# Swaps in a minibinder against a Rothia carrier domain-containing protein

The target was a carrier domain-containing protein from Rothia.

Target sequence: MSAFETLRPIMEKYIVEPDSLQIAFDEPTTDLFSLGMDSMGAFALLDDLAAEGAVVEFTELVENPTVEFIASRLG

Starting minibinder: SREERRIRKKMRRMGDFLAALFLRVERIKREGGSEEEYRRAVENLLRSIERYKRVMGKDLKKLPKPVRRELRRKIKRFIRRLLEELAA

Computed backbone of the complex, before any changes:
């Protein structure tokens, strides 16, 4: 299963608008906070990523809040 | 409901504020600020976490039990993870 396939159901919880969620994956360098993710969502995302075996710190995510970055840590 | 939407928005806004305080703590640590500056920033964050719990605990009592339980779980998860990031 590709990193994007793993991430899709995860990101649906934190980017509610379907058009924004589509942009997050179609243009994976897009800032996730600009697409509607907030800090509580970002912290919950870190937990979900840890469950998938990717340990990401909040400061790392803030420096590069993108599907591209997150996917690189899943691989 | 309007009150549920208002409380959810407040929860998100206060959560963003706590994350900003956390990032300030991390910036001081990275930049090698004084021990006093670091201690004050951590104390401010911890005090603000306690205020968040108190304020939201009050607001959540205004909501139906299922919604109240849902939001309590979200806040607890957020605070737990924030504290884990702080301790890392």
């Amino acid at each position: 299963m590709s990193a994007f396939e793993t991430l899709r159901p995860i990101m649906e919880k934190y980017i509610v608008e379907p058009d924004s969620l589509q942009i997050a994956f179609d243009e994976p360098t897009t800032d996730l906070f600009s697409l509607g993710m907030d800090s509580m969502g970002a912290f919950a995302l870190l937990d979900d990523l840890a469950a998938e075996g990717a340990v990401v710190e909040f400061t790392e995510l803030v420096e590069n809040p993108t599907v591209e970055f997150i996917a690189s840590r899943l691989g | 409901s309007r009150e549920e939407r208002r409380i959810r928005k407040k929860m998100r806004r206060m959560g963003d504020f706590l994350a900003a305080l956390f990032l300030r703590v991390e910036r001081i640590k990275r930049e090698g600020g004084s021990e006093e500056e670091y201690r004050r920033a951590v104390e401010n964050l911890l005090r603000s976490i306690e205020r968040y719990k108190r304020v939201m605990g009050k607001d959540l009592k205004k909501l139906p039990k299922p919604v109240r339980r849902e939001l309590r779980r979200k806040i607890k998860r957020f605070i737990r993870r924030l504290l884990e990031e702080l301790a890392a």

All structures and binding effects described here were computed predictions, not laboratory measurements.

## 1. V55E

The binder's V55, in helix 2, had no stable contact with the target. Swapping it for glutamate left predicted affinity essentially unchanged, and the starting sequence remained the best design so far. E55 found no partner either, which probably explained why the added charge mattered so little.

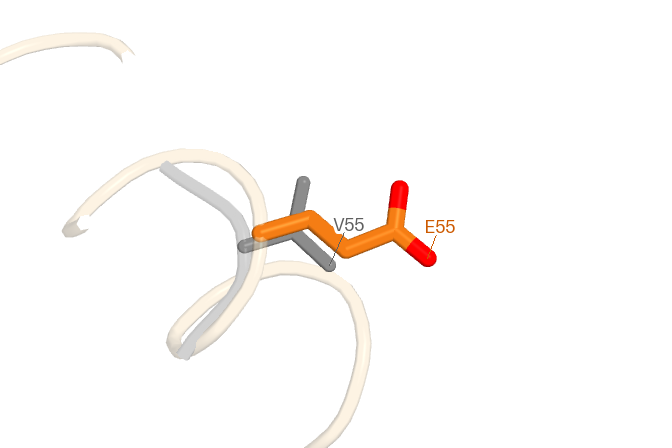
Binder swap V55E, with no target residue near enough to draw; close-ups show old side chains in gray, new ones in orange and target residues in blue. In every panel, a dashed line is a polar contact in that particular model; the text counts only contacts that most of the models share.

## 2. R12K/F22T

Both swaps fell in binder helix 1, where R12 packed against the target's D38 and formed a salt bridge with it, and F22 rested on the target's F58. Predicted affinity fell sharply, and the mutant was dropped.

No reliable binding arrangement emerged. Lysine kept the charge but lacked arginine's broad hydrogen-bonding group, while threonine offered much less surface than an aromatic ring. Either change could have been responsible.

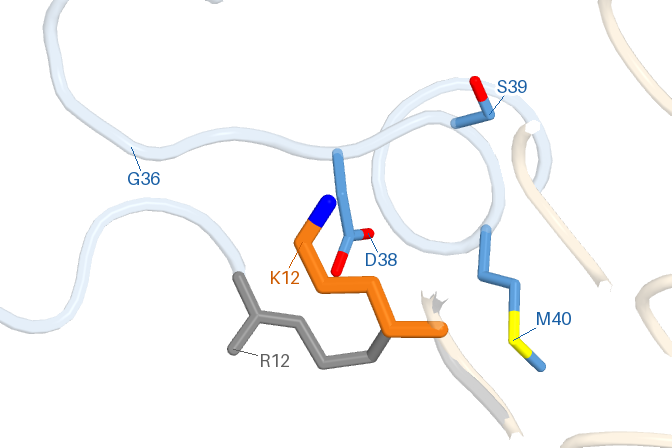
R12K laid onto the earlier design's pose, with target residues G36, D38, S39 and M40.

## 3. A19V/F22Y

A19 and F22, about a turn apart on binder helix 1, both lay against the target's F58. This mutant ranked far lower than the starting design and was discarded.

It could not be placed on the target with confidence. Both swaps added bulk, through valine's branch and tyrosine's polar hydroxyl, so the fit around the target's ring may have been too snug for one or both.

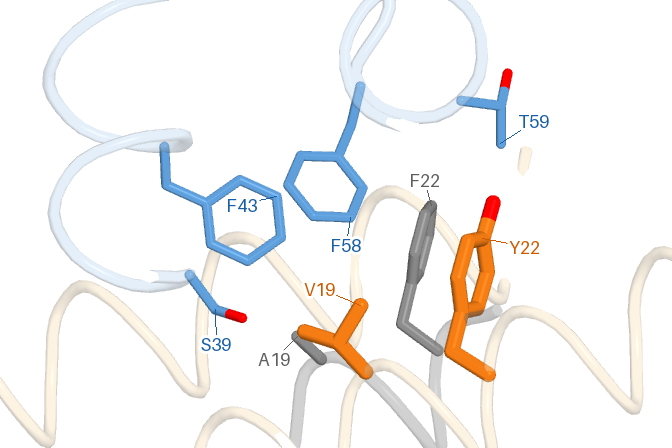
A19V and F22Y, with target residues S39, F43, F58 and T59.

## 4. K9A/R39E/K58E

The binder's K9 in helix 1 and its R39 and K58 in helix 2 all lacked lasting target contacts. Together the swaps were computed to be unfavorable, and none was kept.

The new residues also stayed clear of the target, although binder E85 gained packing against target L46. The contacts did not explain the loss. One possibility was that the large shift toward negative charge suited this acidic target poorly.

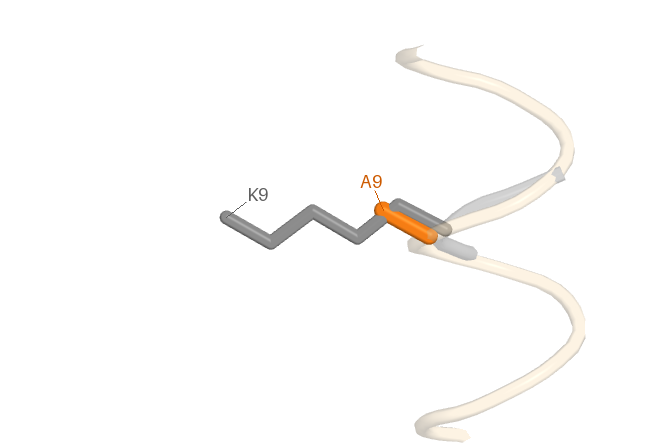
K9A, with no target residue close enough to appear.

## 5. I75L/F78S/E85D

In binder helix 3, I75 grazed the target's M40, and F78 packed on M40 and F43. Binder E85 lay against target F43 and F58 and hydrogen-bonded to the backbone of F58. Predicted affinity was much lower for the mutant, which went no further.

Its position on the target was uncertain. Serine removed a large hydrophobic surface, and aspartate may have been too short to reach the backbone partner, but neither effect could be separated from that of I75L.

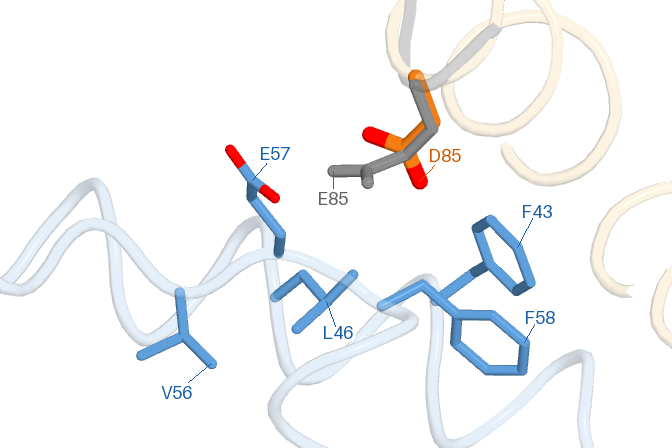
E85D superimposed on the earlier design's pose, with target residues F43, L46, E57 and F58.

## 6. Y52F/R69E

The binder's Y52, in helix 2, only brushed the target's M40, and its R69, in helix 3, had no regular partner on the target. Predicted affinity rose, making this mutant the best design so far.

F52 still just skimmed M40 and E69 made no steady contact, so the interface offered no clear explanation. Removing a hydroxyl near methionine might have helped, as might a change within the binder itself, but neither swap was tried alone.

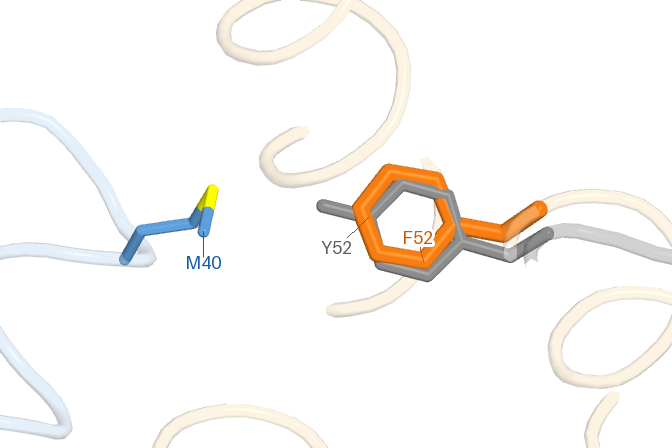
Y52F, with the target's M40.

## 7. R81H

R81, in binder helix 3, packed on the target's F43 and L46 and formed a salt bridge with D47. Histidine here was computed to be strongly unfavorable, so arginine stayed.

H81 packed on F43 and D47 and hydrogen-bonded to D47 and the F43 backbone, but the salt bridge and L46 contact were gone. Elsewhere, binder R30 lost a salt bridge to target E63, and binder E85 lost its hydrogen bond to the target's F58 backbone. A short, mostly neutral ring apparently could not replace arginine's reach and charge, even with a like-charge approach between binder E84 and target D47 removed.

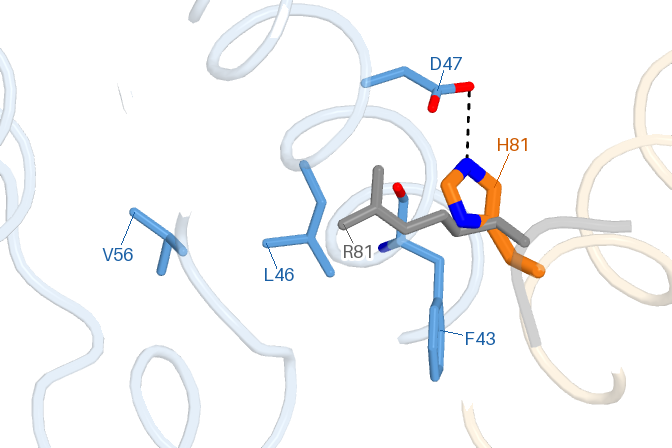
R81H, with target residues F43, L46, D47 and V56.

## 8. M14K

M14 sat in binder helix 1 without any persistent target contact. With lysine in its place, predicted affinity was higher, and the mutant became the best design so far, retaining Y52F/R69E.

K14 did not engage the target either, so no direct contact accounted for the gain. Extra positive charge may have drawn the acidic target from a distance, or a polar side chain may have suited this part of the binder better.

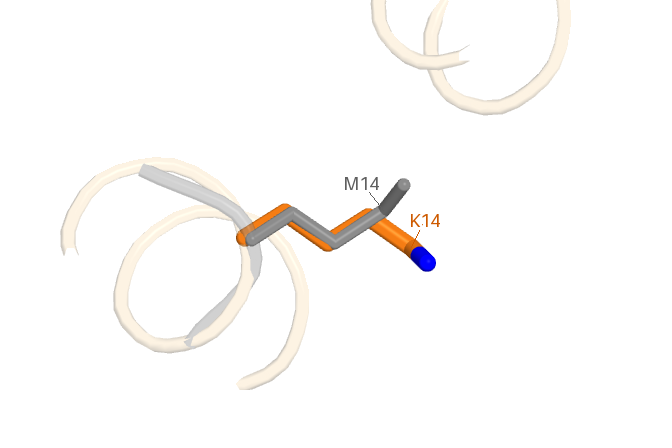
M14K, with no target residue within drawing range.

## 9. R80H/R81Q

These neighboring arginines in binder helix 3 each formed a salt bridge with the target's D47, and R81 also packed on F43, L46 and D47. The mutant ranked lower than the best design so far and was set aside.

H80 lost touch with the target, while Q81 kept only the packing on F43 and D47. Binder F22 gained contact with target F43, and binder R77 gained a hydrogen bond to target Y14. These additions probably could not offset the missing charge pairing at D47.

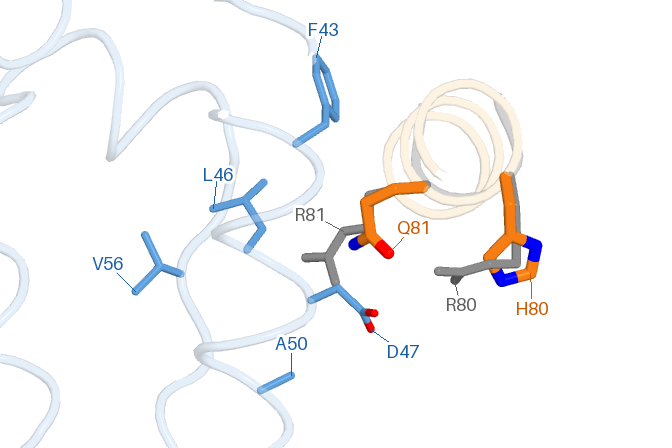
R80H and R81Q, with target residues F43, L46, D47, A50 and V56.

## 10. A88R

The binder's last residue, A88, lay just beyond helix 3 and had no consistent target contact. Predicted affinity held about level with arginine there, and the best design so far was unchanged.

R88 reached the target's E57 and packed against it without forming a salt bridge. Such a contact from a potentially mobile chain end seemed to add little.

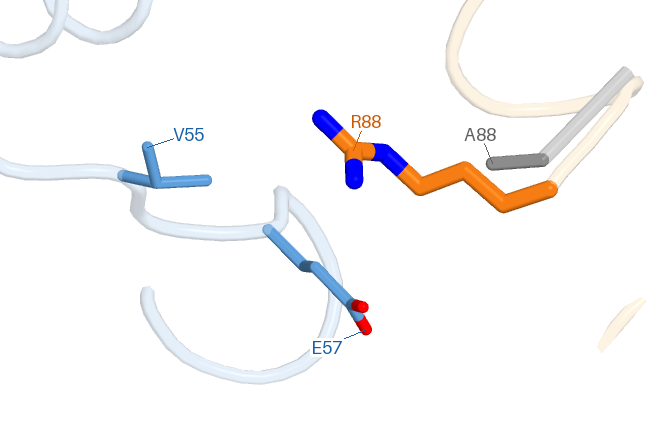
A88R, with the target's V55 and E57.

## 11. F22D/R77N

F22 in binder helix 1 leaned on the target's F58. R77 in binder helix 3 packed on target A44, hydrogen-bonded to its backbone and formed salt bridges with D47 and D48. Predicted affinity fell steeply, and both swaps were abandoned.

The prediction did not settle on a trustworthy complex. Aspartate put a charge where an aromatic ring had met another, and asparagine removed a charge that had complemented the target's acids. Either could plausibly have disrupted the interface.

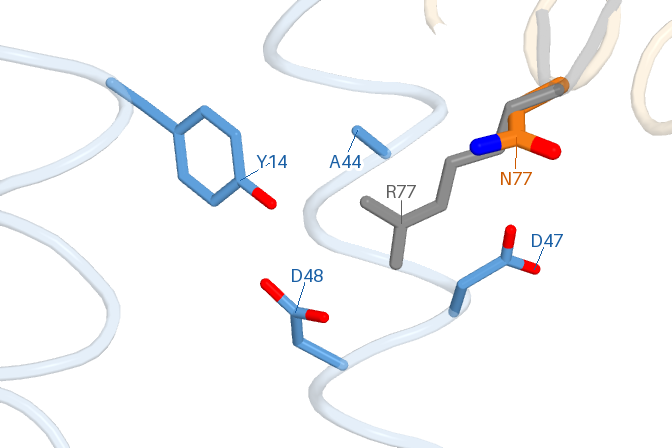
R77N overlaid on the earlier design's pose, with target residues Y14, A44, D47 and D48.

## 12. I79V

I79 belonged to binder helix 3 but, unlike its neighbor F78, held no steady contact with the target. The mutant ranked about equal to the best design so far and was not carried forward.

V79 likewise stayed off the target, though binder L23 picked up packing against target V62. Trimming a methyl group outside the contact surface appeared to be tolerated.

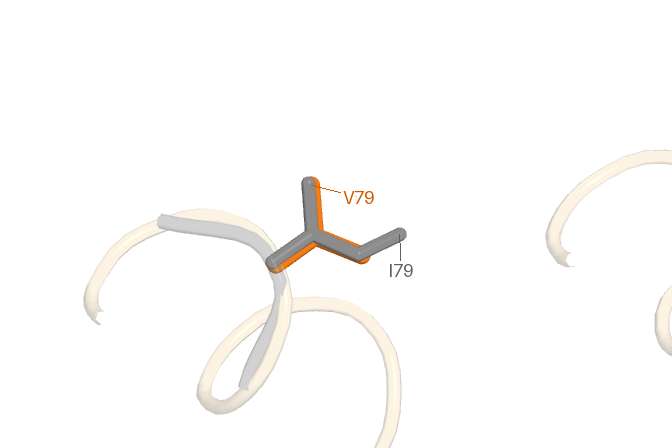
I79V, with no target residue near enough to be shown.

## 13. E26Y

E26, in binder helix 1, packed against the target's T59. The swap to tyrosine was computed to be unfavorable and was not retained.

Y26 still packed on T59, and the like-charge approach between binder E84 and target D47 disappeared, so the contacts gave no evident reason for the decline. A bulky ring may have fitted beside this small polar residue less well than a flexible chain.

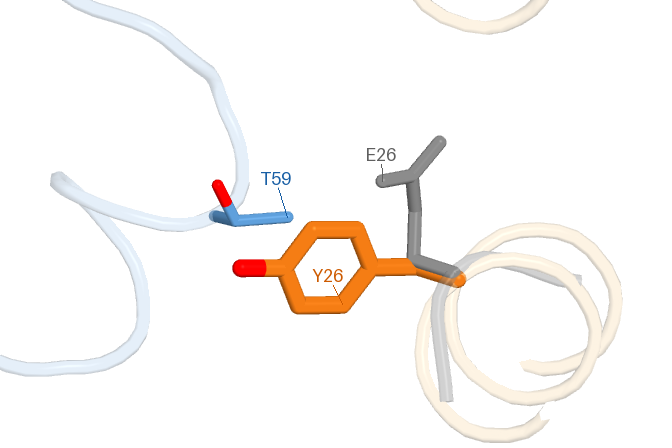
E26Y, with the target's T59.

## 14. R24K/E26K/A88R

In binder helix 1, R24 had no stable target contact and E26 lay against the target's T59, while the terminal A88 had no partner. This mutant ranked higher and took over as the best design so far, adding all three swaps to Y52F/R69E and M14K.

K24 remained off the target, K26 kept the T59 packing, and R88 now both packed on target E57 and formed a salt bridge with it. Since A88R alone had made little difference, the gain probably depended on at least one of the other swaps. Reversing the charge at position 26 could have suited the acidic target, but it was not tested separately.

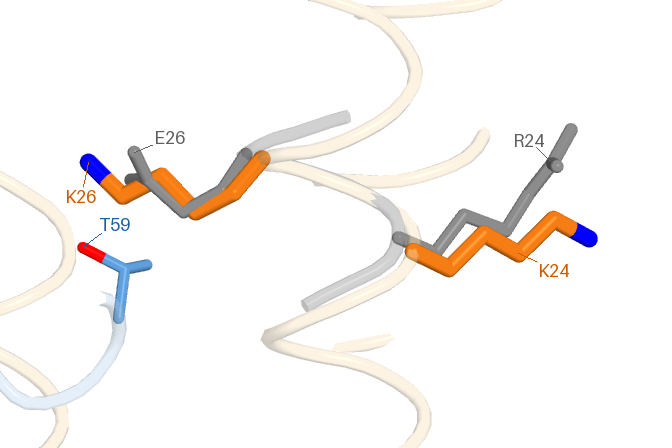
E26K and R24K, with the target's T59.

## 15. F78L/R88E

F78 in binder helix 3 covered the target's M40 and F43, and the newly adopted R88 was salt-bridged to target E57. Predicted affinity was far lower after these swaps, so both were rejected.

L78 still touched M40 and F43, but E88 brought a negative charge close to E57. Binder E85 also lost its packing on target F43 and L46. Repulsion at the chain end and a smaller hydrophobic side chain at position 78 may both have contributed.

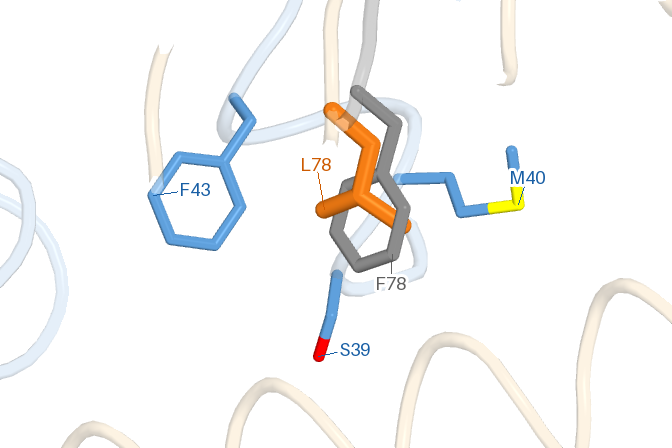
F78L, with target residues S39, M40 and F43.

## 16. R27K/V55E

Neither R27 in binder helix 1 nor V55 in binder helix 2 kept up a contact with the target. The pair was computed to be roughly neutral, and the best design so far stood.

K27 and E55 were similarly unengaged. Lysine preserved the charge at position 27, and position 55 again appeared to accept glutamate, as it had in the first mutant.

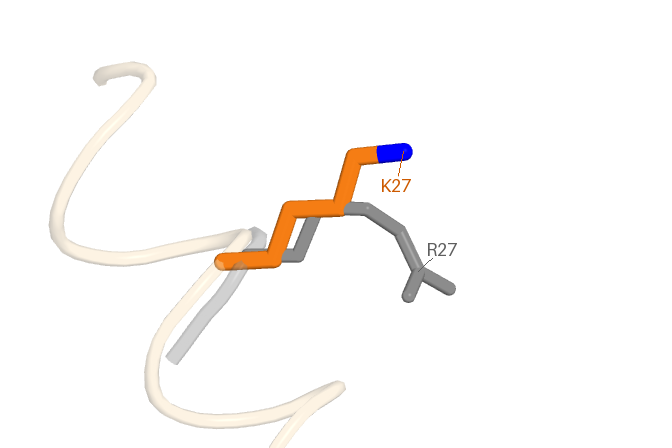
R27K, with no target residue close enough to include.

## 17. R81E

This swap reversed the charge of binder R81, which lay on the target's F43 and L46 and was salt-bridged to D47. Predicted affinity fell, and arginine was kept.

E81 packed on F43 and D47 and hydrogen-bonded to the backbone of target A44, but it placed like charges together at D47 and lost the L46 contact. Every replacement tried here had lost both the salt bridge and that packing, suggesting that arginine's length and charge served together. Charge alone did not explain why histidine had caused the larger drop.

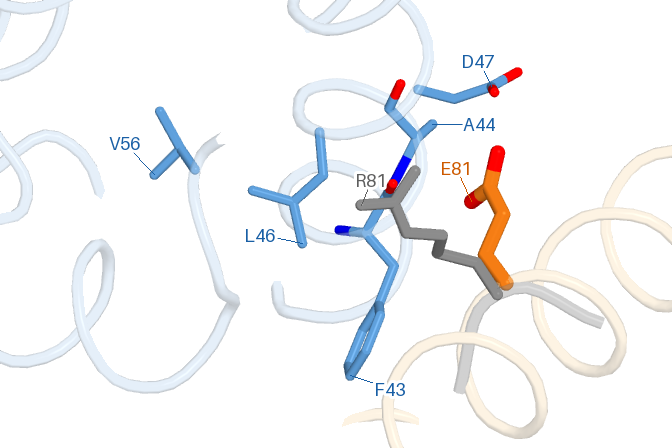
R81E, with target residues F43, A44, L46, D47 and V56.

## 18. R12Q/F78Y

R12 in binder helix 1 packed on the target's D38 and paired with its charge, while F78 in binder helix 3 sat on target M40 and F43. The mutant ranked much lower and was not adopted.

Q12 kept the D38 packing but made a hydrogen bond in place of the salt bridge. Y78 still met M40 and F43, while binder E85 lost its packing on target L46 and E57. The missing charge, a hydroxyl near a hydrophobic patch, or both could have caused the loss.

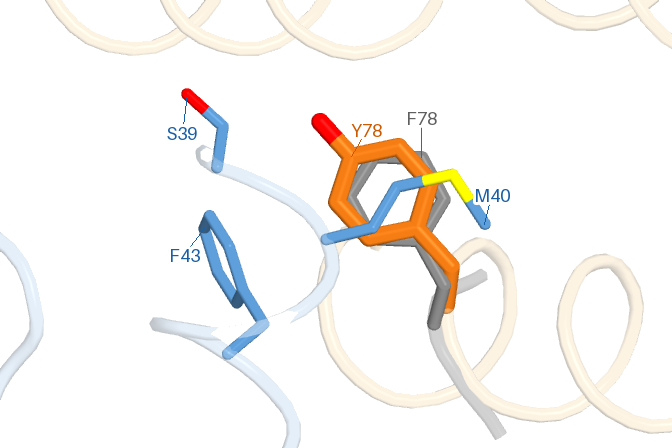
F78Y, with target residues S39, M40 and F43.

## The final design and the target's preferences

The best design overall came from mutant 14 and carried M14K/R24K/E26K/Y52F/R69E/A88R. It ranked far higher than the starting design, and its interface was predicted with confidence.

Final sequence: SREERRIRKKMRRKGDFLAALFLKVKRIKREGGSEEEYRRAVENLLRSIERFKRVMGKDLKKLPKPVREELRRKIKRFIRRLLEELAR

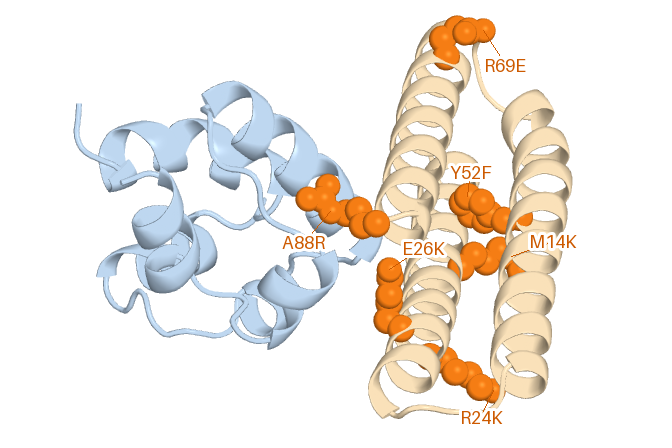
The whole final complex, with the target in pale blue, the binder in pale orange and side chains that differ from the start as orange spheres.

The predictions favored hydrophobic side chains on binder helices 1 and 3 against the target's M40, F43 and F58. Binder M11 and F78 covered M40, F78 and L82 met F43, and A19, F22 and L23 gathered around F58, with L23 also reaching target V62. Every mutant that replaced F22 or F78 ranked far lower, though each carried other swaps too.

Against the target's acids, the predictions favored long, positive side chains: binder R12 at D38, R77 at D47 and D48, R80 and R81 at D47, and R88 at E57. The evidence was clearest for R81, which was swapped on its own. Binder D16 added hydrogen bonds to target S39, and E85 combined packing with a hydrogen bond to the target's F58 backbone. Beside target T59, the best design had a flexible lysine at position 26, and away from the contacts lysine was favored over methionine at position 14.

The predictions argued against removing the positive charges facing D47, placing acids opposite the target's own, putting tyrosine at position 26, or shifting the binder strongly toward negative charge. With less certainty, they also argued against smaller or more polar side chains at positions 22 and 78 and extra bulk at position 19.